# Mutations in a nanobody designed against a DsrE family protein

The target was a DsrE family protein from Lactobacillaceae.

Target sequence: METKILLHVDQLDRIGEMTSNLTNLLNYRANHPDDHLAVIVVLNGDAIMATLTPSFREQVATFLQAPDVAFHACHNSLNSHGINPNQLQSGVEVVEAGVVDLAIQQDRGFRYIKP

Starting nanobody, numbered sequentially along the chain: QVQLQESGGGLVAAGGSLRLSCAASGNISSIVFTGWYRQAPGKERELVASIRSSGRINYADSVKGRFTISRDNAKNTVYLAMASLKPEDTAVYYCAAGTDPYKGPLFNRAEYQDYWGQGTQVTVSS

All structures and binding effects here were computed rather than measured, and the predictions may be mistaken.

## Trial 1: S54N and Y112H

Together, S54N in CDR2 and Y112H in CDR3 lowered predicted affinity relative to the starting design, which remained the baseline. Like serine, N54 touched target G91 and hydrogen-bonded to E93, but the bonds from its own backbone to target S90 and G91 gave way to a side-chain bond to G91. Position 112 had no lasting contact in either form, though neither mutation was tested alone.

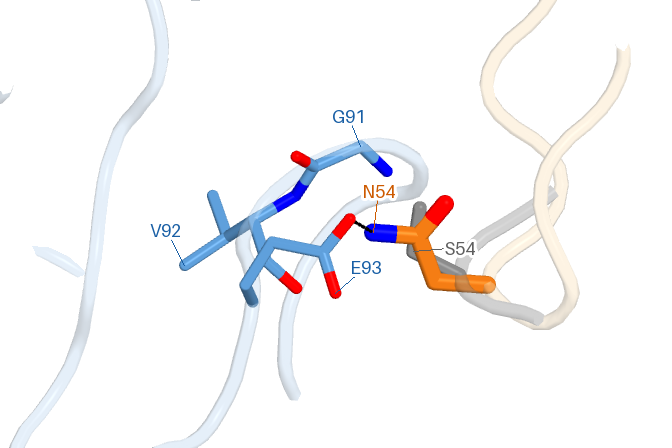
S54N beside target G91, V92 and E93, with the old side chain in gray, the new one in orange and target residues in blue. Throughout, dashed lines are the polar contacts of just the one model drawn; the description keeps to bonds found in a majority of the models.

## Trial 2: L106F

The CDR3 mutation L106F gave a predicted loss. Leucine had only grazed target R108 and F110, whereas phenylalanine lay against E2, K4, A38 and F110. An aromatic ring may have been a poor neighbour for the charged E2 and K4, but the added contacts did not clearly explain the loss.

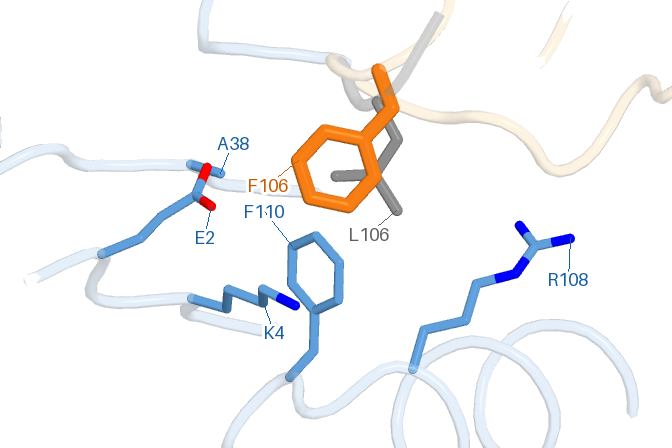
L106F with target E2, K4, A38, R108 and F110.

## Trial 3: K103W and P105Y

Predicted affinity was far lower with K103W and P105Y, both in CDR3. K103 had brushed target R108, and P105 had rested on A38, I40 and D68. The variant could not be placed reliably on the target. Bulky rings and the loss of proline's rigidity may have disturbed the loop.

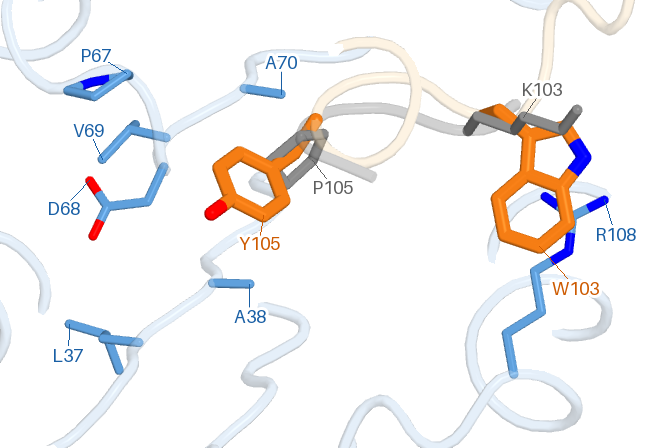
K103W and P105Y near target A38, P67, D68, A70 and R108.

## Trial 4: R56K

R56K in CDR2 reduced predicted affinity. Arginine had hydrogen-bonded to the target backbone at L64, A66 and V69. Lysine still touched L64 but bonded only to A66 and V69. Since both are positive, the difference probably lay in arginine's broad guanidinium group, which can donate bonds to several spaced carbonyls at once.

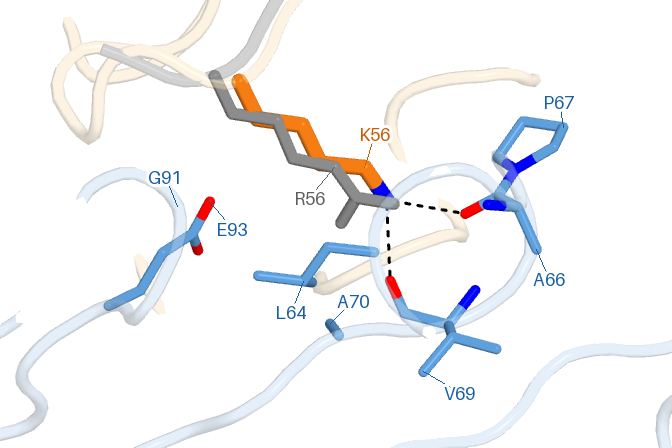
R56K beside target L64, A66 and V69.

## Trial 5: P105W and Y112Q

Pairing P105W with Y112Q in CDR3 brought a predicted loss. Tryptophan kept proline's contacts with target A38 and I40, gave up D68 and reached K4 and F110. Position 112 still had no regular partner. The larger ring's wider reach did not improve the pair, although its own effect was not isolated.

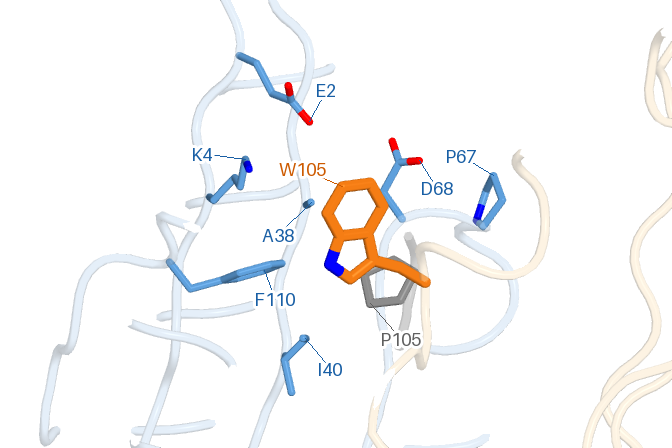
P105W among target K4, A38, I40, D68 and F110.

## Trial 6: S54R and G98D

With S54R in CDR2 and G98D in CDR3, predicted affinity was higher, and both mutations entered the baseline. Serine had engaged target S90, G91 and E93. Arginine reached further, lying along L88, E93 and V94 and hydrogen-bonding to the backbone of P85 and V92. Binder R52 also settled against target E93.

Arginine combines a long aliphatic stem with a hydrogen-bonding tip, a plausible match for nonpolar side chains bordered by backbone carbonyls. Position 98 made no persistent contact before or after, but an indirect contribution from D98 could not be excluded.

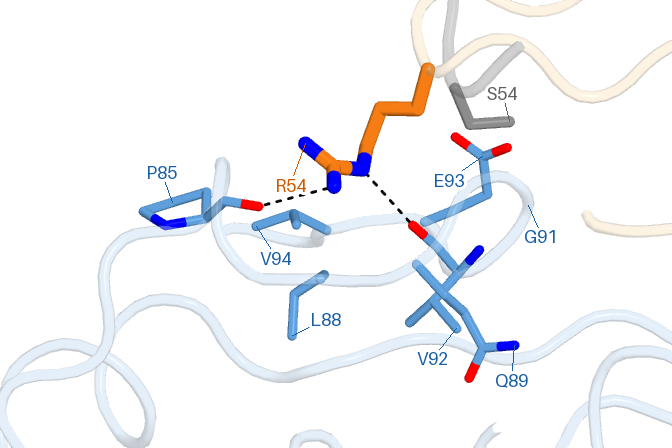
S54R with target P85, L88, V92, E93 and V94.

## Trial 7: R54H

Against the new baseline, R54H was a predicted loss. Histidine touched target G91 and E93 and hydrogen-bonded to E93, but lacked arginine's contacts with P85, L88, V92 and V94. D98 was present in both designs, so this comparison showed that arginine itself mattered, probably through its reach.

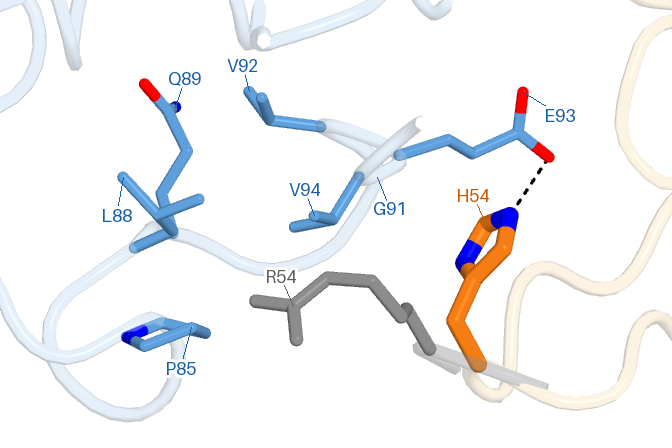
R54H with target P85, L88, G91, E93 and V94.

## Trial 8: G104V

G104V in CDR3 left predicted affinity essentially unchanged and was not kept. Glycine had skimmed target I40, A70 and H72, while valine sat against I40, A70 and F110. Meanwhile, binder P105 left target A38 and I40, and binder N108 lost its bond to P67. The gains and losses may have cancelled.

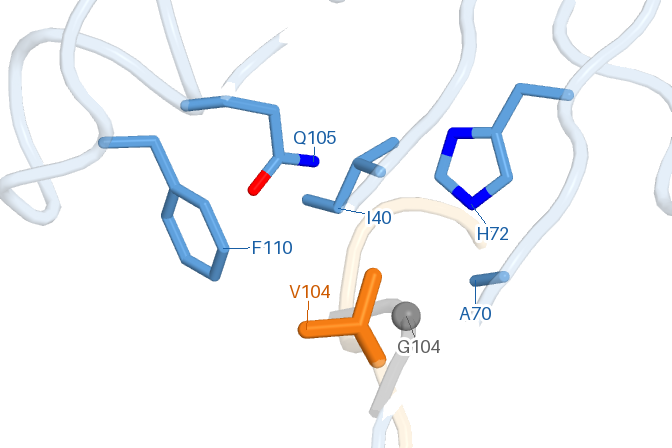
G104V near target I40, A70, H72 and F110.

## Trial 9: G104Q and P105M

Predicted affinity fell when G104Q was combined with P105M. Glutamine leaned on target H72, and methionine added F110 to proline's contacts with A38, I40 and D68. However, binder L106 lost target F110, and binder N108 lost its bond to P67. The longer side chains may have gained contacts at their neighbours' expense.

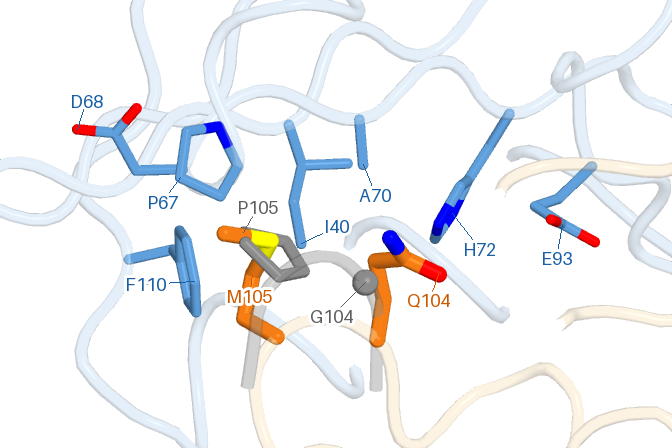
G104Q and P105M with target I40, D68, H72 and F110.

## Trial 10: N108S

N108S in CDR3 produced a predicted gain and joined S54R and G98D in the baseline. Asparagine had hydrogen-bonded to the backbone of target P67, whereas serine had no lasting partner, so the local contacts did not explain the gain.

Elsewhere, binder R52 formed a salt bridge with target E93, and binder Y102 gained contact with V100 and a bond to the backbone of A97. Binder P105 left A38 and I40, and R56 lost its close packing with L64. Releasing P67 may have let CDR3 settle more favorably.

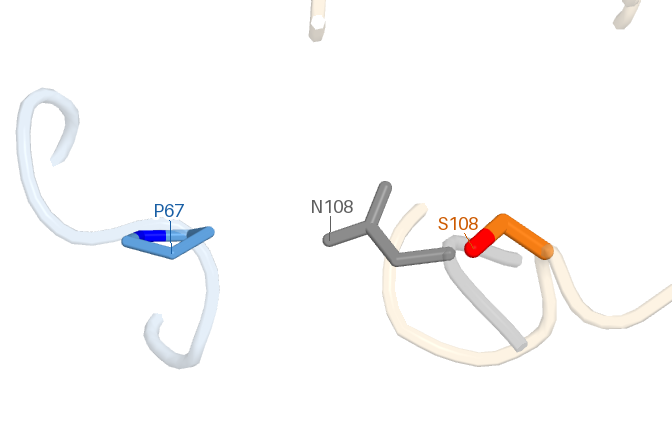
N108S beside target P67.

## Trial 11: R52G

R52G in CDR2 caused a large predicted loss. Arginine had lain against target E93 and formed a salt bridge with it, and glycine offered nothing in its place. Binder R54 also lost target L88, and Y102 lost its bond to A97, suggesting that the charge pair helped position other parts of the interface.

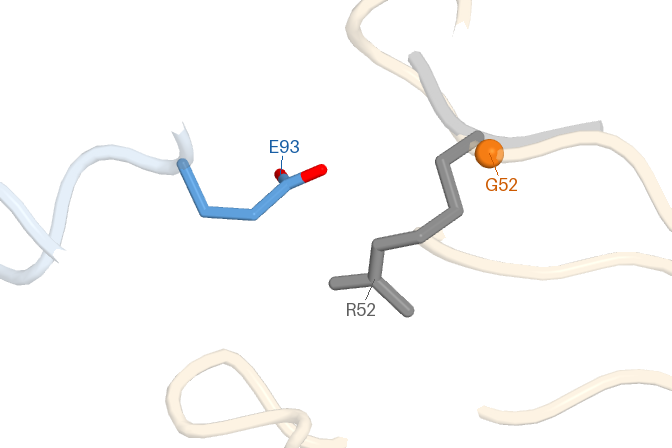
R52G beside target E93.

## Trial 12: R56V and Y102S

Predicted affinity dropped sharply with R56V in CDR2 and Y102S in CDR3. Valine touched target S90 but could not replace arginine's bonds to L64, A66 and V69. Tyrosine had covered target V95, V100, D101 and I104 and bonded to the backbone of E96 and A97. Serine lost all of these, keeping the bonds from its backbone to Q105 and R108 and adding a side-chain bond to R108. The nanobody also shifted, and the cost could not be divided between the mutations.

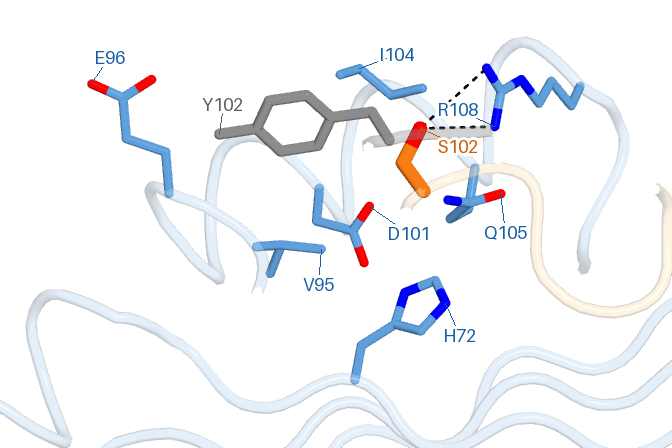
Y102S with target V95, E96, D101, I104, Q105 and R108.

## Trial 13: R52N

R52N left predicted affinity much lower. Asparagine hydrogen-bonded to target E93 but, being neutral, could not form the salt bridge. Binder R54 also came away from target L88 and V94. A short polar side chain was apparently no substitute for arginine's length and charge.

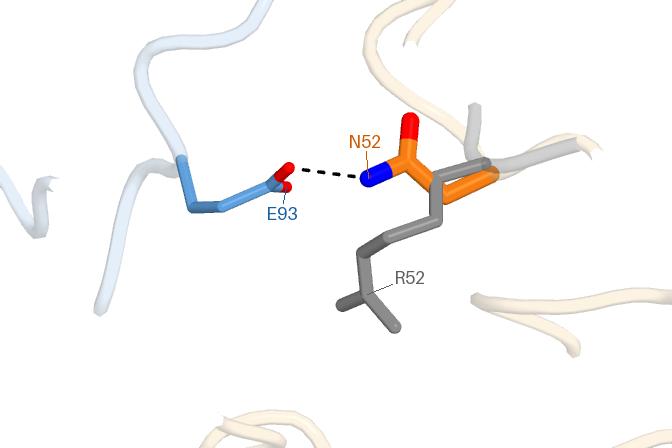
R52N next to target E93.

## Trial 14: R54Q and R56Y

The double mutation R54Q and R56Y gave a large predicted loss. It removed the arginines that had bonded to the target backbone at P85 and V92 and at L64, A66 and V69. No dependable binding arrangement emerged, so the new contacts and each mutation's share remained unknown.

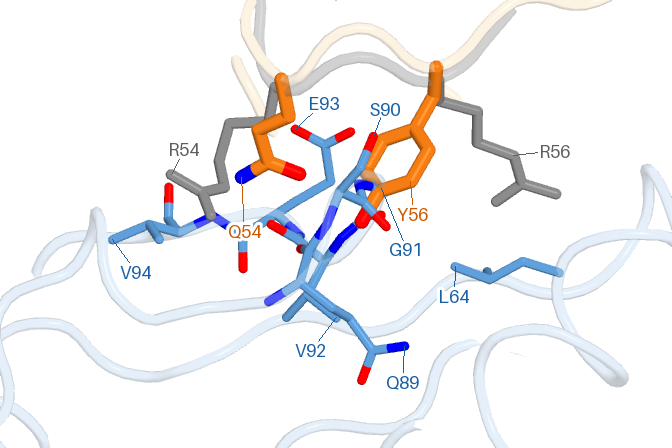
R54Q and R56Y laid onto the earlier design's pose, near target L64, S90, G91, V92 and E93.

## Trial 15: G55R

With G55R in CDR2, predicted affinity was far lower. Both residues made only glancing contact with target S90, but the nanobody moved, and binder R54 lost its bond to S90 and its contact with V94. Glycine allows backbone angles that other residues disfavor, and it may have supported the turn between R54 and R56.

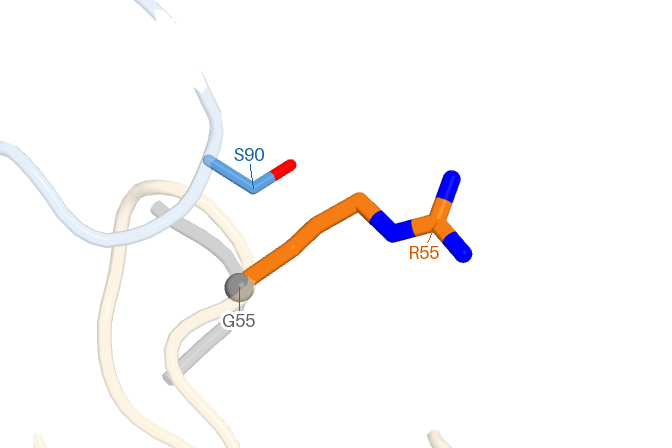
G55R beside target S90.

## Trial 16: K103E

A large predicted loss followed K103E in CDR3. Lysine had only brushed target R108, while the glutamate's backbone bonded to H72. Elsewhere, binder R52 lost its salt bridge to target E93, and Y102 its bond to A97. The local contacts explained little, and the charge reversal may have acted through loop shape.

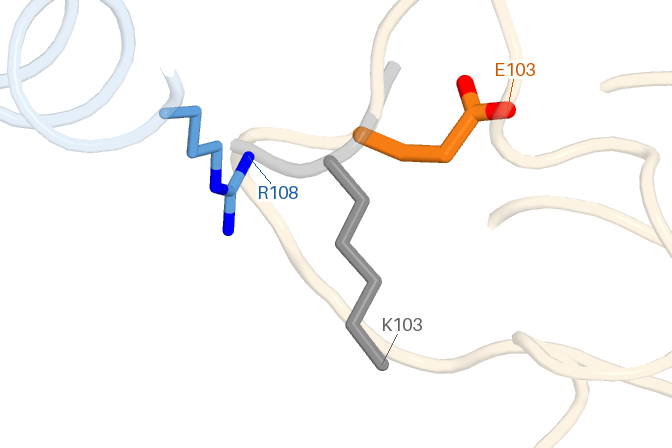
K103E near target R108.

## Trial 17: R56H

R56H lowered predicted affinity greatly. Histidine rested on target G91 and made none of arginine's bonds to L64, A66 and V69. The nanobody changed position, and binder R54 lost its hold on target L88 and its bonds to S90 and G91. Unlike lysine, histidine was probably too short to reach the carbonyls used by arginine.

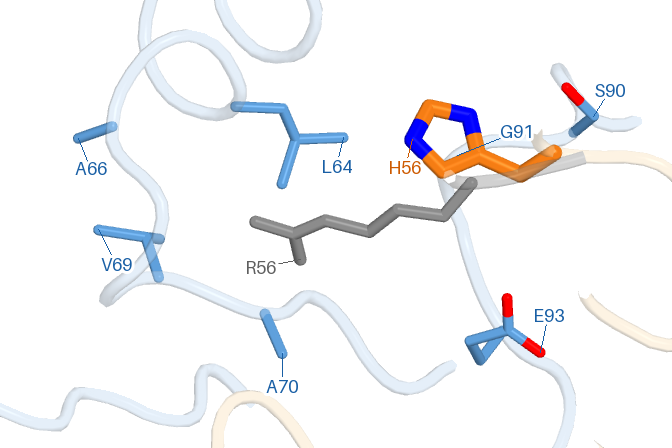
R56H with target L64, A66, V69 and G91.

## Trial 18: R52P

R52P resulted in a large predicted loss. It removed the side chain paired with target E93, and the modelled complex was too uncertain to assign new contacts. Like glycine and asparagine, proline lacks a positive charge, and it may also have distorted the backbone.

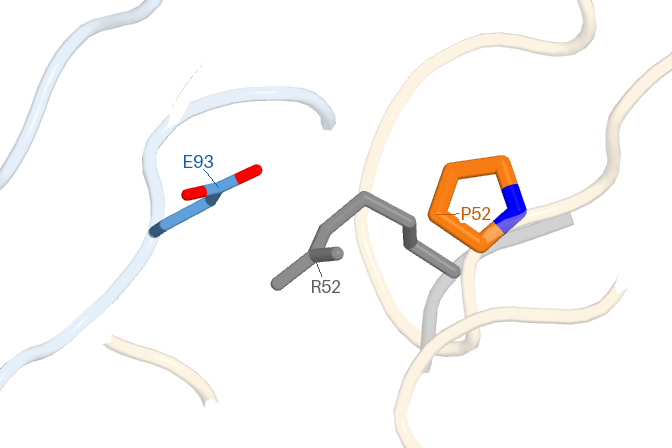
R52P beside target E93.

## The final design: S54R, G98D and N108S

The best design overall came from trial 10 and carried S54R, G98D and N108S. Its predicted affinity was far higher than that of the starting nanobody, and its interface was modelled with confidence.

Final sequence: QVQLQESGGGLVAAGGSLRLSCAASGNISSIVFTGWYRQAPGKERELVASIRSRGRINYADSVKGRFTISRDNAKNTVYLAMASLKPEDTAVYYCAADTDPYKGPLFSRAEYQDYWGQGTQVTVSS

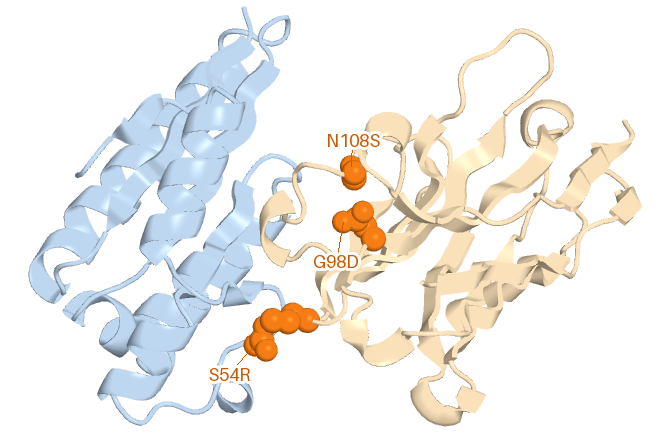
The whole final complex, with the target in pale blue, the binder in pale orange and side chains that differ from the start as orange spheres.

## What this target wants from a binder

In CDR2, the predictions favored arginines with distinct roles. R52 paired with target E93, R54 lay along L88 and V94 while bonding to the backbone of P85 and V92, and R56 bonded to the backbone of L64, A66 and V69. Positive charge alone was insufficient, since lysine at 56 and arginine in place of G55 both lowered predicted affinity. The salt bridge to E93 was no guarantee either, as it also appeared in variants with predicted losses.

In CDR3, the favored design placed the aromatic Y102 on target V95, V100 and I104, although this tyrosine was never replaced alone. The acidic D100 paired with target R108, and the nonpolar P105, L106 and F107 covered the surface around target A38, I40, A70 and F110. The predictions also preferred lysine to glutamate at binder position 103 and serine to asparagine at 108, despite little direct contact from either preferred residue.

The changes to avoid, by these predictions, were shortening or neutralizing the CDR2 arginines, giving up G55 for a large side chain and reversing the charge at 103. Extra bulk across binder positions 103 to 106 never brought a predicted gain, even where it added contacts.